The binder covers a mostly helical surface of a DUF2288 family protein from Oligoflexus, where phenylalanines, valines and an alanine lie among arginines and glutamines. The binder itself is a 65-residue minibinder with three helices. Every structure and outcome here comes from computer prediction, with nothing measured in a laboratory.

Target sequence: MSQNPELELRPKLAAEVDIAPWSALVRHFAFGRVYVVRPPWDILDAALALHRDDKAAVQEAMTQKRLEQPHDEEVQAWVTTNANFDVLVISPFVLIQVQNDRQT

Starting binder: MISKRERFERNLKRMALAIKQMKQTGDFDPAFAAFHERGERLFDNATDADIEAYEREFERVFLGQ

This is the structural model for those sequences.
Amino acid sequence: MSQNPELELRPKLAAEVDIAPWSALVRHFAFGRVYVVRPPWDILDAALALHRDDKAAVQEAMTQKRLEQPHDEEVQAWVTTNANFDVLVISPFVLIQVQNDRQT
Amino acid sequence: MISKRERFERNLKRMALAIKQMKQTGDFDPAFAAFHERGERLFDNATDADIEAYEREFERVFLGQ
Repeated sequence: MSQNPELELRPKLAAEVDIAPWSALVRHFAFGRVYVVRPPWDILDAALALHRDDKAAVQEAMTQKRLEQPHDEEVQAWVTTNANFDVLVISPFVLIQVQNDRQT
Repeated sequence: MISKRERFERNLKRMALAIKQMKQTGDFDPAFAAFHERGERLFDNATDADIEAYEREFERVFLGQ
């Protein structure tokens, strides 16, 4: 393990991020696997914390509402608009982020 | 923390919502609807093992393994 795998981890995870409409995510939502990532976190911040099993960072993010299961009202809105999301799977979690939040 | 049975019930309710949404968006999946109907019939008498097998099959078939 002489290489610096952590220096390569974030770009590898970034390359795995996909874009999907809510209609493609709703099955995962039904089984409680979907977690929304909210600013100031981006999807890679959440993915790295989960990948590293950083329980303290994950718990703090959940307390601060930066990582949480979707609320019923926003799910209904997403159905109406069929919103698109950045998506990254860190098993068993399906991380999503609204595309407007990932911006420049 | 919710029990395994409470999670199964919640997931069945969310699946019913998902089916309604799929019909509204034109993405209706009859295999998903049939699987949900099987879960609804199972619910009253499901053992923990039944729930785990149902959930494992759902993950394999509908969530990409």

Each mutant carries a change to the incumbent, the best binder so far, and is compared with it.

Problem. Binder Phe62, in helix 3, only grazes target Arg27. Is the interaction likely to be reinforced by F62Q?

Solution. No, it is predicted to be undermined, and the starting design stays. The mutant cannot be placed reliably on the target, so contacts do not explain the loss.

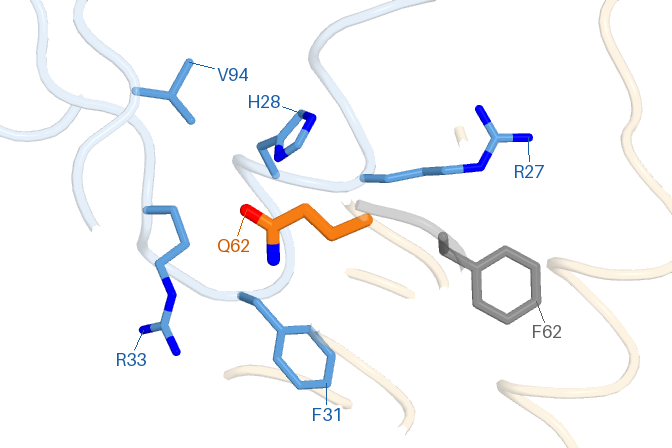
F62Q laid onto the earlier pose near target Arg27, His28 and Phe31, with the old side chain gray, the new one orange and target residues blue. The close-ups each come from a single predicted structure, whose polar contacts are dashed; some don't hold up in repeat predictions, and the text doesn't count them.

Problem. Binder Arg14, in helix 1, lies against target Phe29 and Ala30 and hydrogen-bonds to the target's Phe29 backbone and Gln69. Would R14I outcompete the incumbent?

Solution. No, it is expected to lose badly, and no dependable binding arrangement emerges. Isoleucine is shorter, branches near the backbone and has no polar tip, so it may fit this site poorly.

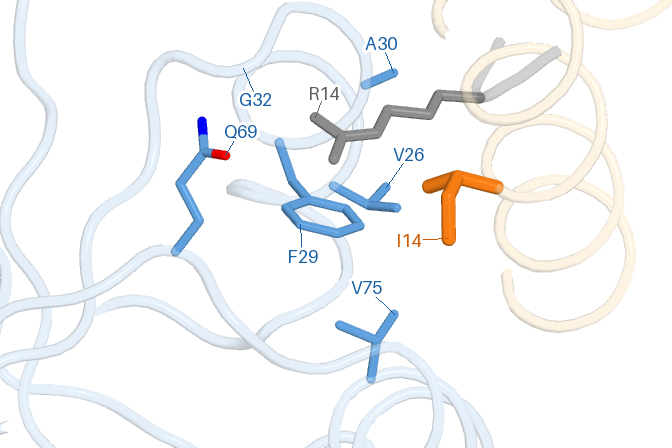
R14I beside target Phe29, Ala30 and Gln69.

Problem. Binder Phe58, in helix 3, rests against target Phe31. Does F58Y improve binding?

Solution. Yes, predicted binding improves greatly, and this mutant becomes the incumbent. Tyrosine keeps the contact with target Phe31 and adds a hydrogen bond to the backbone of target Arg27. Its hydroxyl, the only chemical difference, probably anchors a ring that already fits.

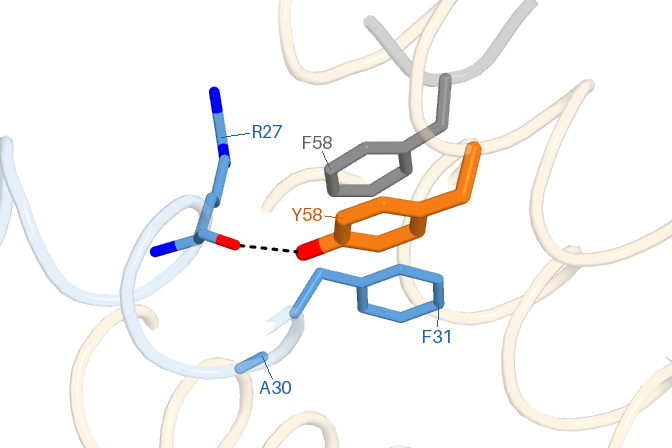
F58Y with target Arg27, Ala30 and Phe31.

Problem. Binder Tyr58 now engages both the target's Arg27 backbone and its Phe31. Is Y58W likely to reinforce the interaction?

Solution. No, it is predicted to undermine it severely, leaving no trustworthy placement. Tryptophan is aromatic too, but it is probably too bulky and holds its hydrogen-bond donor in a different place.

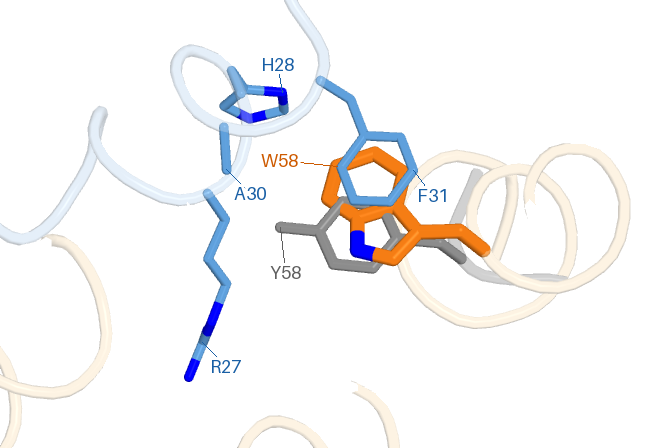
Y58W near target Arg27, His28, Ala30 and Phe31.

Problem. Y58E puts an acid where the binder's tyrosine meets target Phe31 and the Arg27 backbone. Would this mutant outcompete the incumbent?

Solution. No, it is expected to fall far behind. Glutamate still touches target Phe31 but makes no backbone hydrogen bond. Binder Phe32 and Phe62 gain contact with that ring as binder Asn11 and Glu55 lose it, and binder Leu63 leaves target Arg27. A carboxylate presumably replaces neither tyrosine's flat face nor its donor.

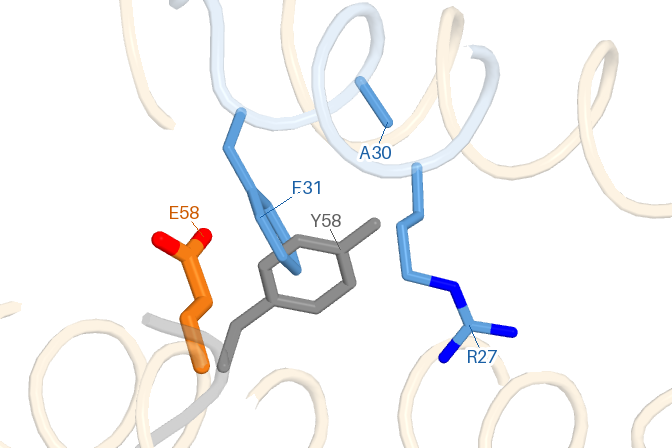
Y58E with target Arg27, Ala30 and Phe31.

Problem. Binder Asp29, in a loop, forms a salt bridge with target Arg27. Does D29W improve binding?

Solution. No, predicted binding is much worse, and the mutant's position is uncertain. Tryptophan cannot form a salt bridge, which may account for the loss, although its bulk could also disturb the loop.

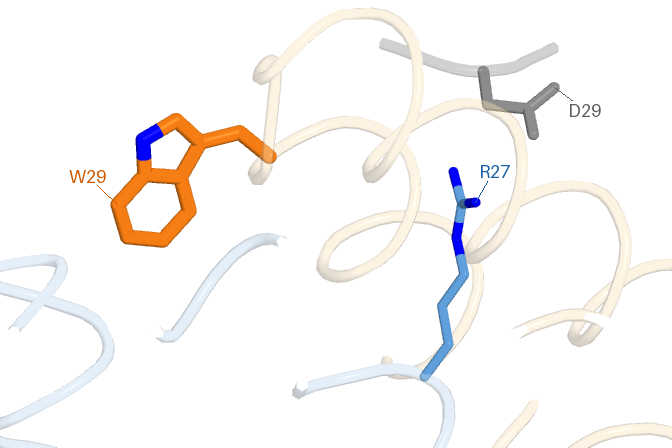
D29W laid onto the earlier pose beside target Arg27.

Problem. In the incumbent, binder Arg14 covers target Phe29 and Ala30 and hydrogen-bonds to the backbone of the former. Is R14M likely to reinforce the interaction?

Solution. No, the prediction leaves it about as is, and arginine stays. Methionine covers both residues without the hydrogen bond, suggesting that a long, flexible chain does much of the work. Nearby contacts shuffle: target Val26, for example, trades binder Ala18 for binder Gln21 and Met22.

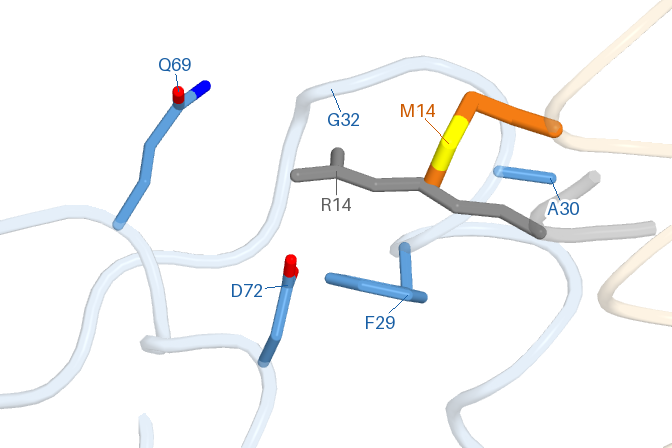
R14M beside target Phe29, Ala30 and Gln69.

Problem. R14Q puts a neutral amide where the binder's arginine meets target Phe29 and Ala30. Would this mutant outcompete the incumbent?

Solution. Plausibly not; they are predicted to be evenly matched, so the incumbent remains. Glutamine touches both residues and hydrogen-bonds to both backbones. Binder Leu17 gains target Phe29, while binder Gln21 loses its hydrogen bond to target Val79. Positive charge appears dispensable at position 14.

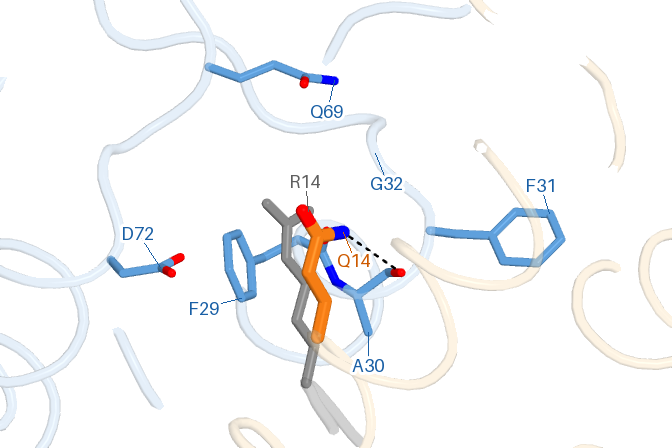
R14Q near target Phe29, Ala30 and Phe31.

Problem. Binder Glu55, in helix 3, leans on target Phe31. Does E55D improve binding?

Solution. No, the computed effect is roughly neutral, and the change is not kept. Aspartate still reaches the same ring, so the exact length of this acid seems to matter little.

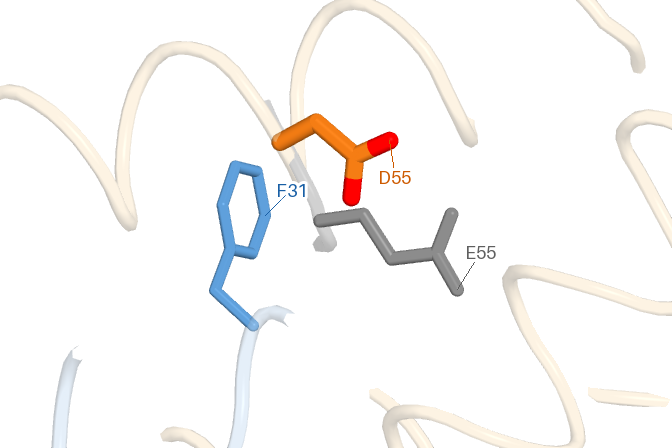
E55D beside target Phe31.

Problem. Binder Tyr58 offers its ring to target Phe31 and its hydroxyl to the target's Arg27 backbone. Is Y58I likely to reinforce the interaction?

Solution. No, the modelled interaction weakens sharply. Isoleucine touches target Phe31, but the hydrogen bond is gone and binder Glu55 loses that ring. Hydrophobicity alone is apparently not enough here.

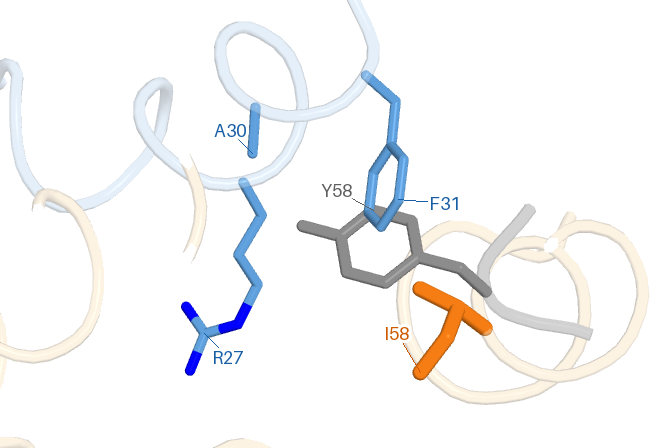
Y58I with target Arg27, Ala30 and Phe31.

Problem. Binder Leu17, in helix 1, sits against target Val75. Would L17F outcompete the incumbent?

Solution. No, it is expected to lose. Phenylalanine meets target Gln76 instead, and binder Gln21 loses its hydrogen bond to target Val79. The larger, rigid ring may be unable to settle where leucine does.

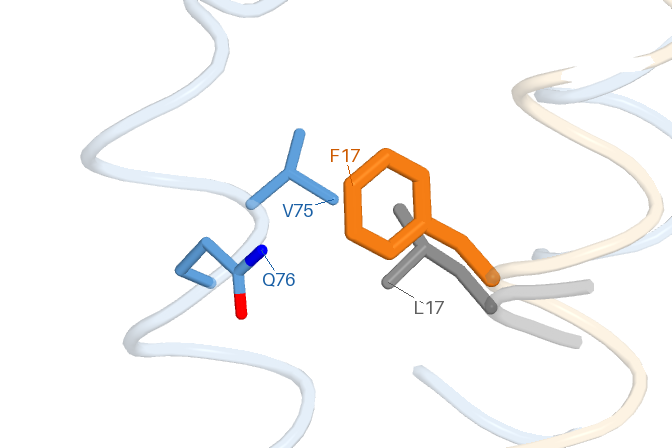
L17F near target Val75 and Gln76.

Problem. Binder Tyr54, in helix 3, has no lasting contact with the target. Does Y54N improve binding?

Solution. No, it makes predicted binding far worse. Asparagine merely brushes target Phe31, yet helix 1 contacts rearrange. Binder Arg14 gains a salt bridge to target Asp72, while it and binder Gln21 lose their hydrogen bonds to the target backbone. The tyrosine may support the binder's own fold and so position other residues.

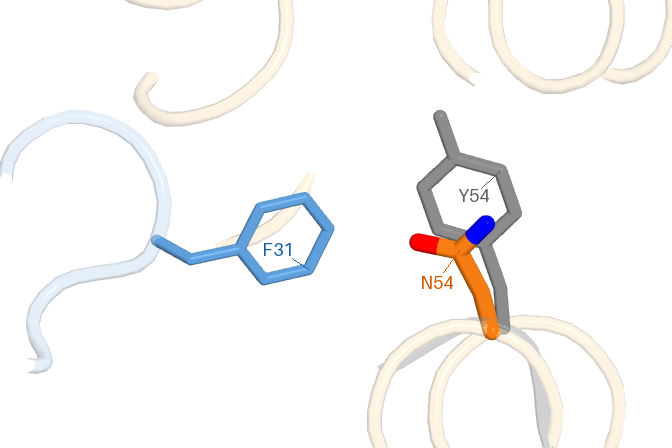
Y54N near target Phe31, with the old binder laid onto the new pose.

Problem. Binder Phe32, in helix 2, lies against target Arg27. Is F32W likely to reinforce the interaction?

Solution. No, it is predicted to undermine it. Tryptophan keeps target Arg27 and adds Ala30, but binder Ala18 leaves target Val26, and binder Gln21 loses target Ser23 and its hydrogen bond to target Val79. The extra bulk perhaps nudges helix 1 out of place.

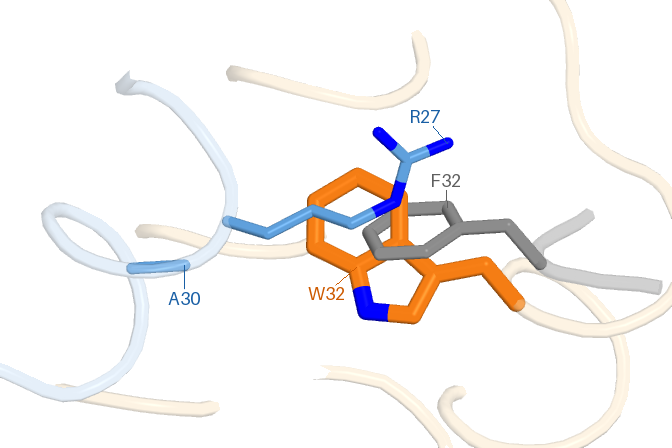
F32W beside target Arg27 and Ala30.

Problem. Binder Arg14 spans target Phe29 and Ala30, with a hydrogen bond to the backbone there. Would R14V outcompete the incumbent?

Solution. No, it is expected to lose heavily, with no convincing placement. Valine and isoleucine both branch at the beta carbon, unlike the tolerated methionine and glutamine. Short reach, a poorer fit to a helix, or both could be responsible.

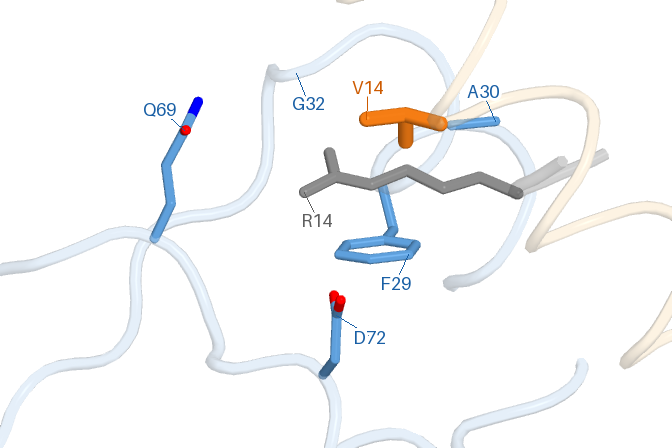
R14V near target Phe29, Ala30 and Gln69.

Problem. Binder Gln21, in helix 1, touches target Ser23 and Val79 and hydrogen-bonds to the latter's backbone. Does Q21L improve binding?

Solution. Yes, predicted binding improves, and Q21L joins F58Y in the incumbent. Leucine settles against target Gln76 and Val79. Binder Leu17 gains target Phe29 and Asp72, and binder Phe62 gains target Arg27, though binder Ala18 leaves target Val26. Nonpolar packing seems to outweigh the lost hydrogen bond, which water may readily replace.

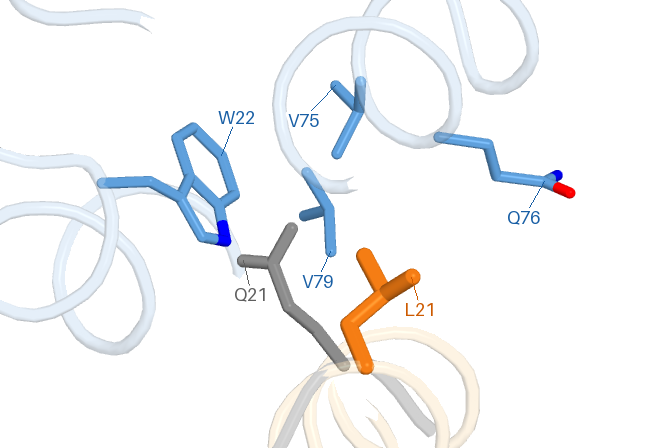
Q21L near target Trp22, Val75, Gln76 and Val79, with the old binder laid onto the new pose.

Problem. Binder Phe62 now rests on target Arg27. Is F62E likely to reinforce the interaction?

Solution. No, the modelled interaction is about the same, and phenylalanine stays. Glutamate keeps the contact and adds a salt bridge, while binder Met22 leaves target Arg27 and binder Glu59 and Leu63 leave target Phe31. The charge may compensate for the missing ring as glutamine cannot, although F62Q acts on a different incumbent.

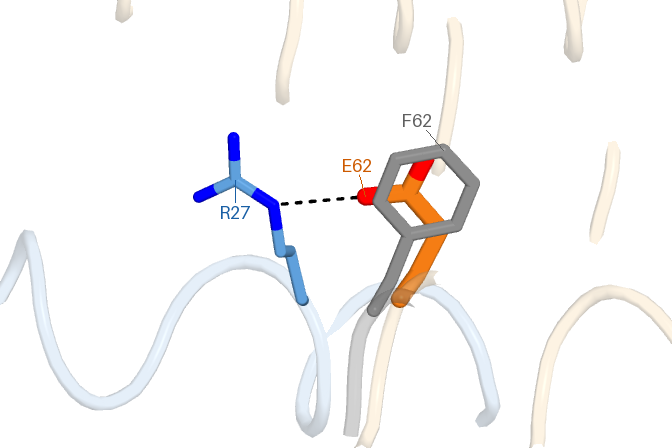
F62E beside target Arg27.

Problem. With Q21L present, binder Tyr58 lies against target Arg27 and Phe31 and retains its backbone hydrogen bond. Would Y58E outcompete this incumbent?

Solution. No, it is again expected to lose by a wide margin. Glutamate keeps only target Phe31, which binder Asn11 and Glu55 again release. New contacts from binder Arg14 and Ala18 apparently cannot make up for tyrosine's ring and hydroxyl.

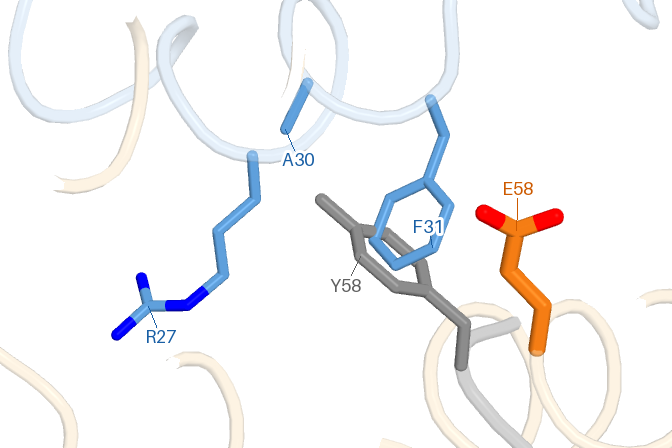
Y58E among target Arg27, Ala30 and Phe31.

Problem. Binder Arg7, in helix 1, makes no consistent contact with the target. Does R7Q improve binding?

Solution. No, it is predicted to be roughly neutral, and the incumbent stands. Glutamine has no regular target partner either, probably because this position lies outside the interface.

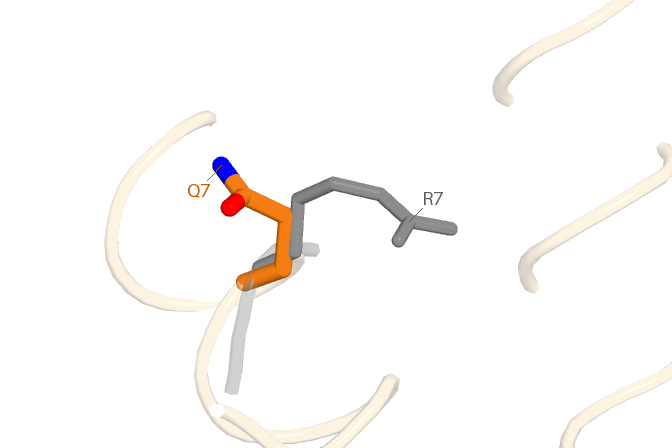
R7Q, with no target residue near enough to draw.

The best design overall is F58Y+Q21L, which has a confidently modelled interface and is predicted to bind far better than the start.

Final binder: MISKRERFERNLKRMALAIKLMKQTGDFDPAFAAFHERGERLFDNATDADIEAYEREYERVFLGQ

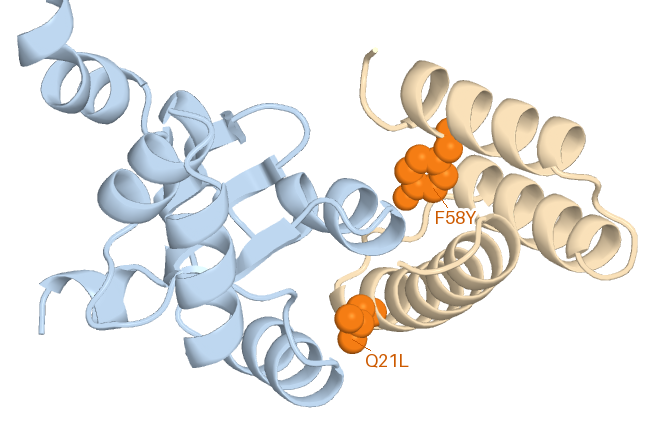
The whole final complex, with the target pale blue, the binder pale orange and the side chains changed by F58Y+Q21L as orange spheres.

The predictions favor a binder that surrounds target Arg27 and Phe31. The clearest preference is tyrosine at binder position 58, whose ring meets target Phe31 while its hydroxyl reaches the Arg27 backbone. Phenylalanine, tryptophan, isoleucine and glutamate all fare much worse. Around target Arg27, the predictions also prefer the binder's acidic Asp29 and aromatic Phe32 to tryptophan, and accept phenylalanine or glutamate at binder position 62, where glutamine falls short.

Along binder helix 1, they favor a long, flexible side chain at position 14, charged or not, to cover target Phe29 and Ala30. Leucines at binder positions 17 and 21 suit the target helix bearing Gln76 and Val79. They disfavor beta branching at binder position 14, phenylalanine at 17, and shrinking binder Tyr54 to asparagine, since a residue with no steady target contact may still hold the interface in shape.